Side-chain swaps in a minibinder against a SnoaL-like domain-containing protein

The target was a SnoaL-like domain-containing protein from Actinomycetota.

Target sequence: MDYITLPQAVENFIAATNAHDVNALAAVFGDGATVRDDGTTYVGETEIREWIQVHLINPKIVITPTSFAGDRLVASGDGEFPGGPLSFAFVFDIKDDQVTDLTIDPV

Starting binder sequence: SKLKQLEIMIKVLKEILELAKDDKKLKKFRLSAKELLKEAEEYKKKGDKNIKKAKQTFIDIAEFYFVNKKPGGKKRFREILKKLNKN

Here is the predicted structure of the unmutated complex.
Amino acid sequence: MDYITLPQAVENFIAATNAHDVNALAAVFGDGATVRDDGTTYVGETEIREWIQVHLINPKIVITPTSFAGDRLVASGDGEFPGGPLSFAFVFDIKDDQVTDLTIDPV
Amino acid sequence: SKLKQLEIMIKVLKEILELAKDDKKLKKFRLSAKELLKEAEEYKKKGDKNIKKAKQTFIDIAEFYFVNKKPGGKKRFREILKKLNKN
Repeated sequence: MDYITLPQAVENFIAATNAHDVNALAAVFGDGATVRDDGTTYVGETEIREWIQVHLINPKIVITPTSFAGDRLVASGDGEFPGGPLSFAFVFDIKDDQVTDLTIDPV
Repeated sequence: SKLKQLEIMIKVLKEILELAKDDKKLKKFRLSAKELLKEAEEYKKKGDKNIKKAKQTFIDIAEFYFVNKKPGGKKRFREILKKLNKN
């Protein structure tokens, strides 16, 4: 029975991902935001929408928080790939309740 | 033997990772395969005989790749299963 208090932007990111809602998830990111996912960088709305669709929505990724400290979320990710769940670290930079930078690496 | 089964799994996982290395849509799959490869090598090093779960995960990974993602891969998958079951 783990309870984790998360910033609103992080909660929005998790909820939108788990709802597989492309528009809600895109709205989490501020203008000109950057996502770095396991070494690949996406900058701005068009590229981030592609990242969302290809890497989160299409494989139906569900993320479950494990811990949160500072700006770093550890969460399990599972989806339509064999051998999951996998564990990932998400490091958020948040401004005005929107994500301006997100870095994701396997743990 | 379980050692021989682990050797087969390790060899095939390395093959899959090389073949899948440039497909951006298989990123999570490659991470999963890398994790199992690491686990299989540890079981081999320790001499662990309780590999049932790792073997099932291997079968799922090999099936996903060869049957569903690699054209003509069904024959390769059947060969892998035959070799695995023989040992």

All structures and binding outcomes described here were predicted by computation, and none came from an assay.

Trial 1 made the swaps Phe29Tyr and Ile61Leu in the starting binder, and the modelled interaction became much weaker. Both original residues, on helices 2 and 3 respectively, had packed against target Pro82, whereas the variant could not be placed reliably. An added hydroxyl or altered branching may have spoiled the fit around the proline ring.

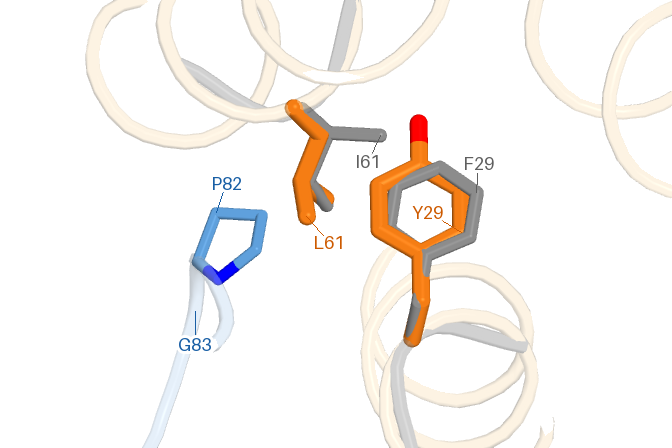
Phe29Tyr and Ile61Leu overlaid on the earlier pose, with old side chains gray, new ones orange, and target Pro82 and Gly83 blue. Here and below, any dashes link polar atoms that lie close in one sampled model; the discussion ignores those that don't recur across predictions.

Trial 2 introduced Leu31Phe on helix 2, and the modelled interface deteriorated sharply. The leucine had rested against target Phe88, and no dependable pose emerged with phenylalanine. Both are hydrophobic, so the larger, rigid ring was plausibly the wrong shape.

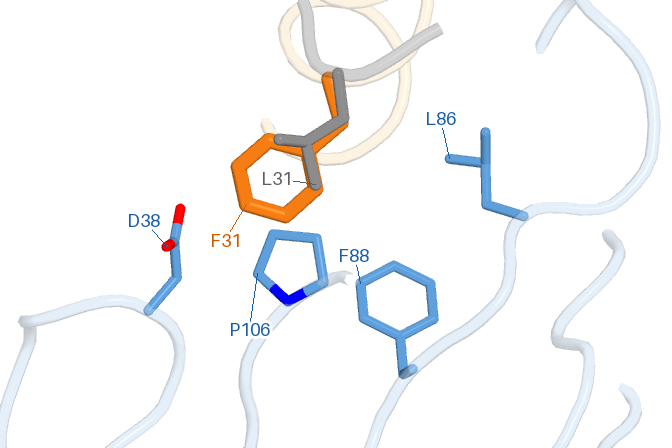
Leu31Phe with target Asp38, Leu86, Phe88 and Pro106.

In trial 3, Asp60Leu and Phe64His on helix 3 greatly weakened the modelled interaction. Asp60 had only grazed target Pro82, while Phe64 had packed against it. The variant's placement was uncertain, but a smaller, more polar histidine might cover proline less well. Neither swap was tested alone.

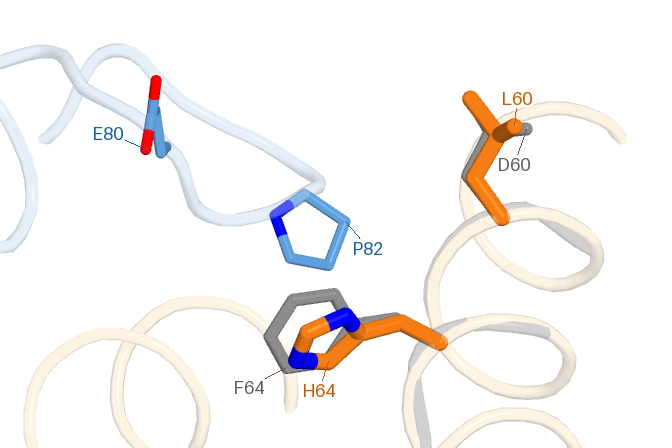
Asp60Leu and Phe64His overlaid on the earlier pose, with target Glu80 and Pro82.

Trial 4 paired Lys28Gln with Thr57Ser, and the modelled interaction got weaker. Lys28, on helix 2, had lain against target Ile61, Phe81 and Phe88, while Thr57, on helix 3, hardly reached target Gly83. The new contacts were unresolved, although losing lysine's long hydrocarbon stem from that nonpolar patch seemed the likelier cause.

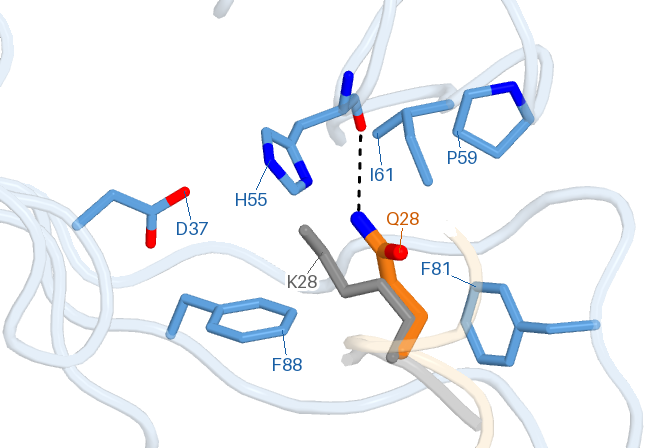
Lys28Gln with target residues including His55, Ile61, Phe81 and Phe88.

With Leu31Phe and Phe64Ile in trial 5, the modelled interface deteriorated severely. The original residues had packed against target Phe88 and Pro82, respectively, and the variant had no clear binding position. Leu31Phe had been damaging alone, so the effect of Phe64Ile remained unknown.

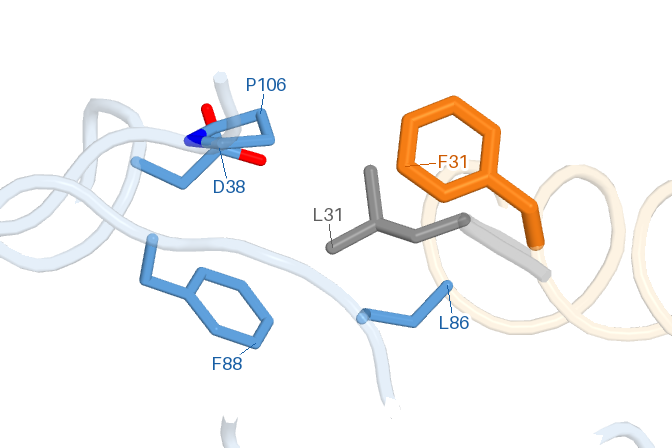
Leu31Phe beside target Asp38, Leu86, Phe88 and Pro106.

Trial 6 tested Leu31Tyr, which left the modelled interaction far weaker. No trustworthy arrangement replaced the leucine's contact with target Phe88. Tyrosine fared like phenylalanine, suggesting that the difficulty lay in their shared aromatic bulk.

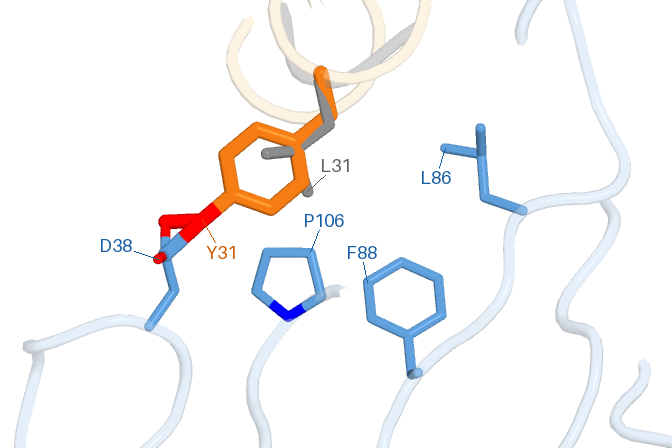
Leu31Tyr with target Asp38, Leu86, Phe88 and Pro106.

Trial 7 combined Ser32Gly and Phe64Tyr, and the modelled interface deteriorated greatly. Ser32, on helix 2, had hydrogen-bonded to the backbone of target Pro82 and Gly83, next to where binder Phe64 packed. The variant's pose was uncertain. Glycine has no side chain to make such bonds, though the tyrosine may also have contributed.

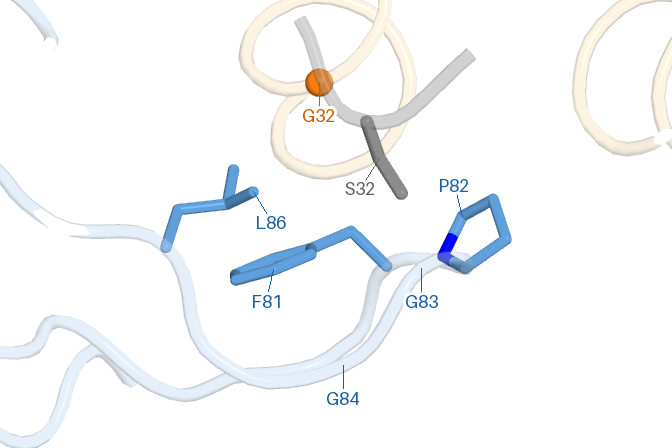
Ser32Gly with target Phe81, Pro82, Gly83, Gly84 and Leu86.

Lys24Arg and Asp60Glu, in trial 8, made the modelled interaction much weaker. Lys24, in a binder loop, had only brushed target His55, as Asp60 had target Pro82. Both swaps preserved charge, and these slight contacts did not explain why the variant lacked a reliable pose.

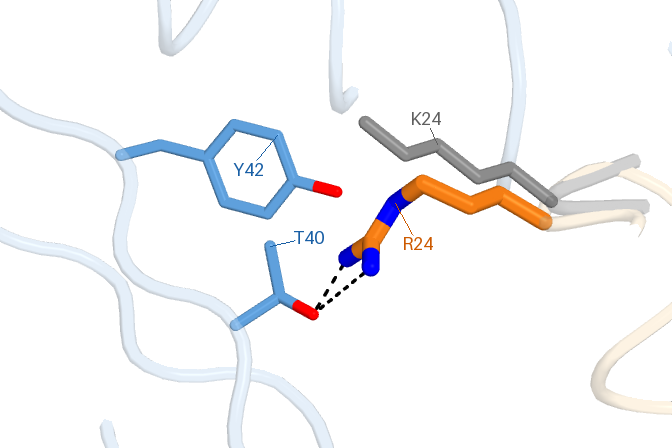
Lys24Arg with target Thr40 and Tyr42.

Trial 9 changed the same positions with Lys24Asn and Asp60Tyr, and the modelled interface deteriorated sharply. Two charges at the edge of the interface were removed and a bulky ring was added. The variant could not be positioned with confidence, and the earlier glancing contacts with target His55 and Pro82 offered no clear cause.

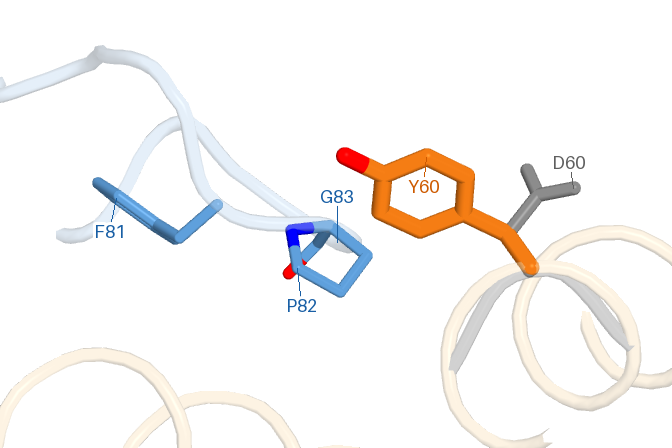
Asp60Tyr overlaid on the earlier pose, with target Phe81, Pro82 and Gly83.

In trial 10, Ser32Gly alone made the modelled interaction far weaker. Serine had packed against target Gly83 and bonded to that loop's backbone, and no convincing pose formed without it. Losing the hydroxyl probably mattered, although glycine can also loosen a helix. The starting design remained the current lead.

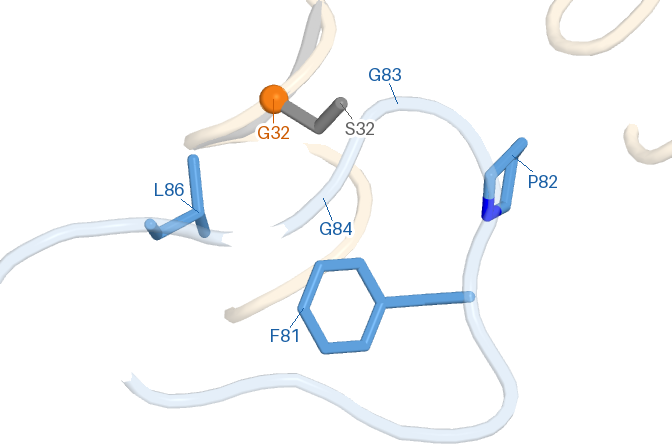
Ser32Gly overlaid on the earlier pose, with target residues including Pro82 and Gly83.

Trial 11 combined Phe29Met and Arg78Lys, and the modelled interaction got stronger. Methionine kept the packing against target Pro82, while position 78, on helix 4, made no lasting target contact before or after. Elsewhere, binder Lys24 gained a salt bridge with target Glu50, and binder Lys28 a hydrogen bond to the backbone of target His55. The flexible methionine may have let helix 2 settle more favorably, though neither swap was isolated. Both were carried forward in the current lead.

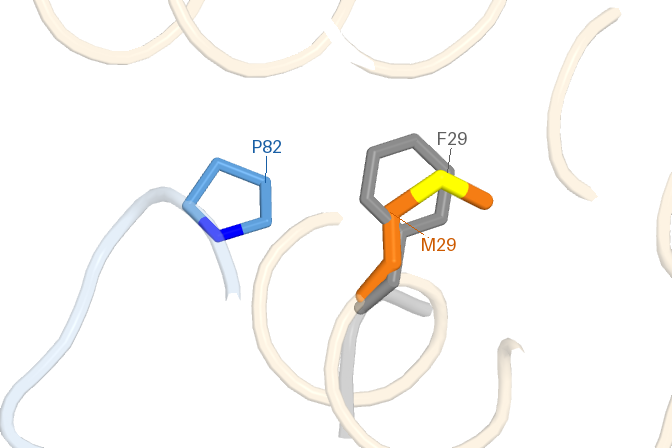
Phe29Met with target Pro82.

Trial 12 placed Lys25Ser in the binder loop before helix 2, and the modelled interface improved. Neither residue touched the target consistently, and binder Lys27 lost its hydrogen bond to the backbone of target Asp37, so the contacts did not explain the gain. This variant became the current lead.

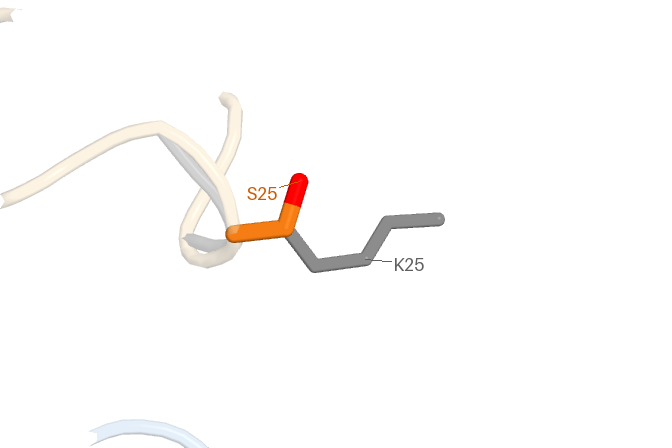
Lys25Ser, with no target residue near enough to be drawn.

With Lys27Asn and Asp60Met in trial 13, the modelled interaction became much weaker. In the current lead, Lys27 on helix 2 packed against target Asp38 and His55 and formed a salt bridge with that aspartate, while Asp60 only skimmed target Pro82. The variant had no dependable placement. Neutral asparagine cannot form the bridge, which may account for part of the loss.

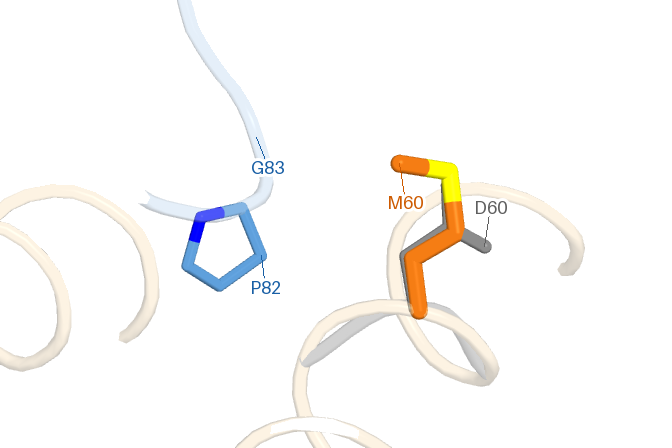
Asp60Met overlaid on the earlier pose, with target Pro82 and Gly83.

Trial 14 tested Asp60Phe alone, and the modelled interface deteriorated severely. The aspartate had scarcely met target Pro82, yet the variant could not be placed reliably. Asp60 might support the binder's own structure or charge balance, but its target contacts gave no explanation.

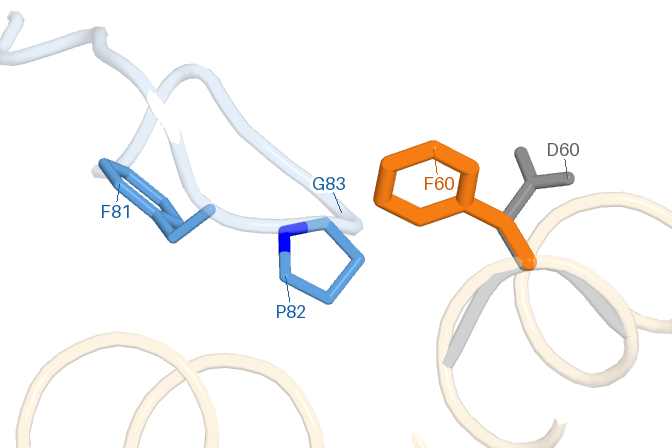
Asp60Phe overlaid on the earlier pose, with target Phe81, Pro82 and Gly83.

Glu35Lys and Lys44Tyr, both on helix 2, strengthened the modelled interaction in trial 15. Glu35 had grazed target Leu86, and the lysine lightly touched both Pro85 and Leu86. Position 44 had no persistent target contact in either form. Reversing the charge at position 35 may have suited this acidic target, but the contacts established neither a cause nor which swap helped. Both joined the current lead.

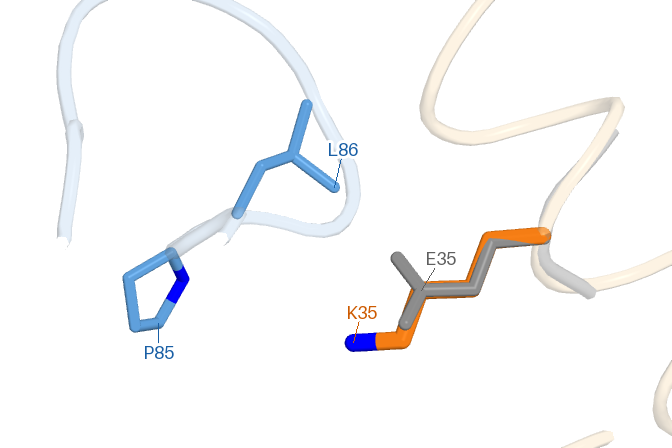
Glu35Lys with target Pro85 and Leu86.

Trial 16 paired Lys24His with Leu31Phe, and the modelled interface deteriorated greatly. His24 lost the salt bridge to target Glu50 and merely brushed His55. Phe31 kept the leucine's packing against target Leu86 and Phe88 and also reached Asp38 and Pro106. Meanwhile, binder Lys27 moved its salt bridge from target Asp38 to Asp37 and bonded to that residue's backbone. The ring may have shifted the binder, but its effect could not be separated from that of losing Lys24.

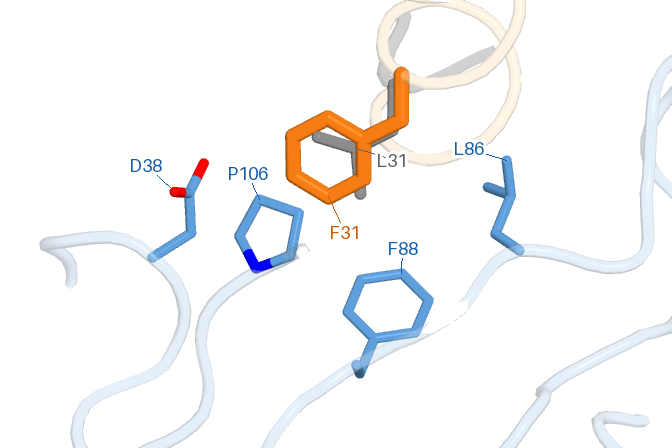
Leu31Phe among target Asp38, Leu86, Phe88 and Pro106.

In trial 17, Lys27Arg and Asp60Pro left the modelled interaction far weaker. Arginine still packed against target Asp38 and His55, but its salt bridge moved from Asp38 to Asp37. It also packed against Asp37 and hydrogen-bonded to that residue's backbone and to His55. Pro60, like the aspartate, hardly touched target Pro82. Proline tends to disrupt helices, so strain in helix 3 may have outweighed the added contacts, although the arginine could also have been unfavorable.

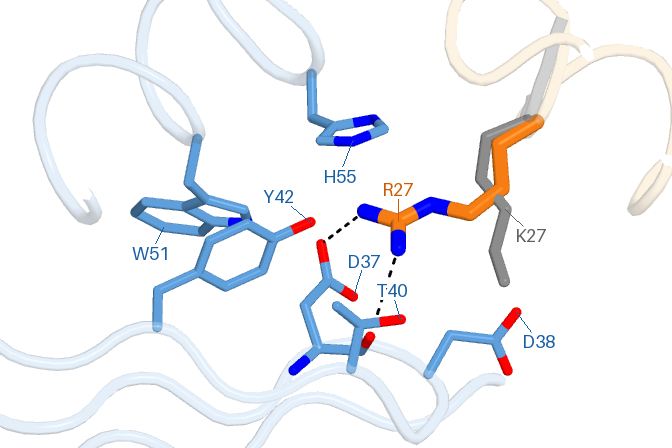
Lys27Arg with target residues including Asp37, Asp38 and His55.

The best design overall came from trial 15 and carried Lys25Ser, Phe29Met, Glu35Lys, Lys44Tyr and Arg78Lys. Its modelled interaction was far stronger than that of the starting binder, and its interface was predicted with confidence.

Final binder sequence: SKLKQLEIMIKVLKEILELAKDDKSLKKMRLSAKKLLKEAEEYYKKGDKNIKKAKQTFIDIAEFYFVNKKPGGKKRFKEILKKLNKN

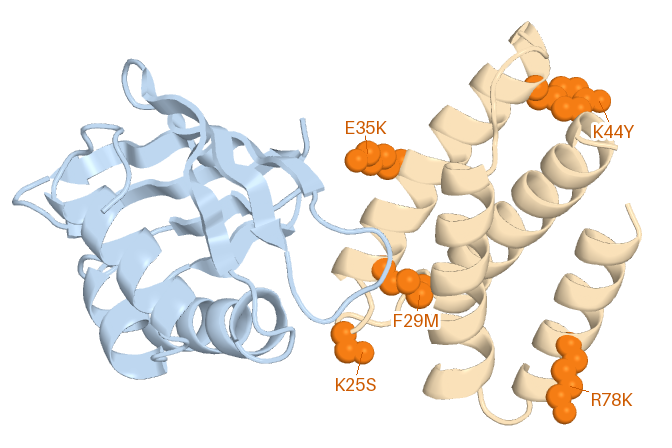
The whole final complex, with the target pale blue, the binder pale orange, and side chains that differ from the start as orange spheres.

Taken together, the predictions favored a binder that surrounded target Pro82 with nonpolar side chains, here Met29, Ile61 and Phe64, and offered its backbone a small hydrogen-bond donor, Ser32. They favored leucine at position 31 against target Leu86 and Phe88, and a long lysine at position 28, which lay across target Ile61, Phe81 and Phe88 and bonded to the His55 backbone. Binder Lys24 and Lys27 supplied positive charges for target Glu50 and Asp38, respectively.

The clearest choices to avoid, according to the single-swap predictions, were phenylalanine or tyrosine at binder position 31, glycine at 32 and phenylalanine at 60. Every other variant that replaced Asp60, Phe64, Lys24, Lys27, Lys28 or Ile61 of the binder also had a weaker modelled interaction, though each carried a second swap. Additional contacts alone did not ensure stronger predicted binding.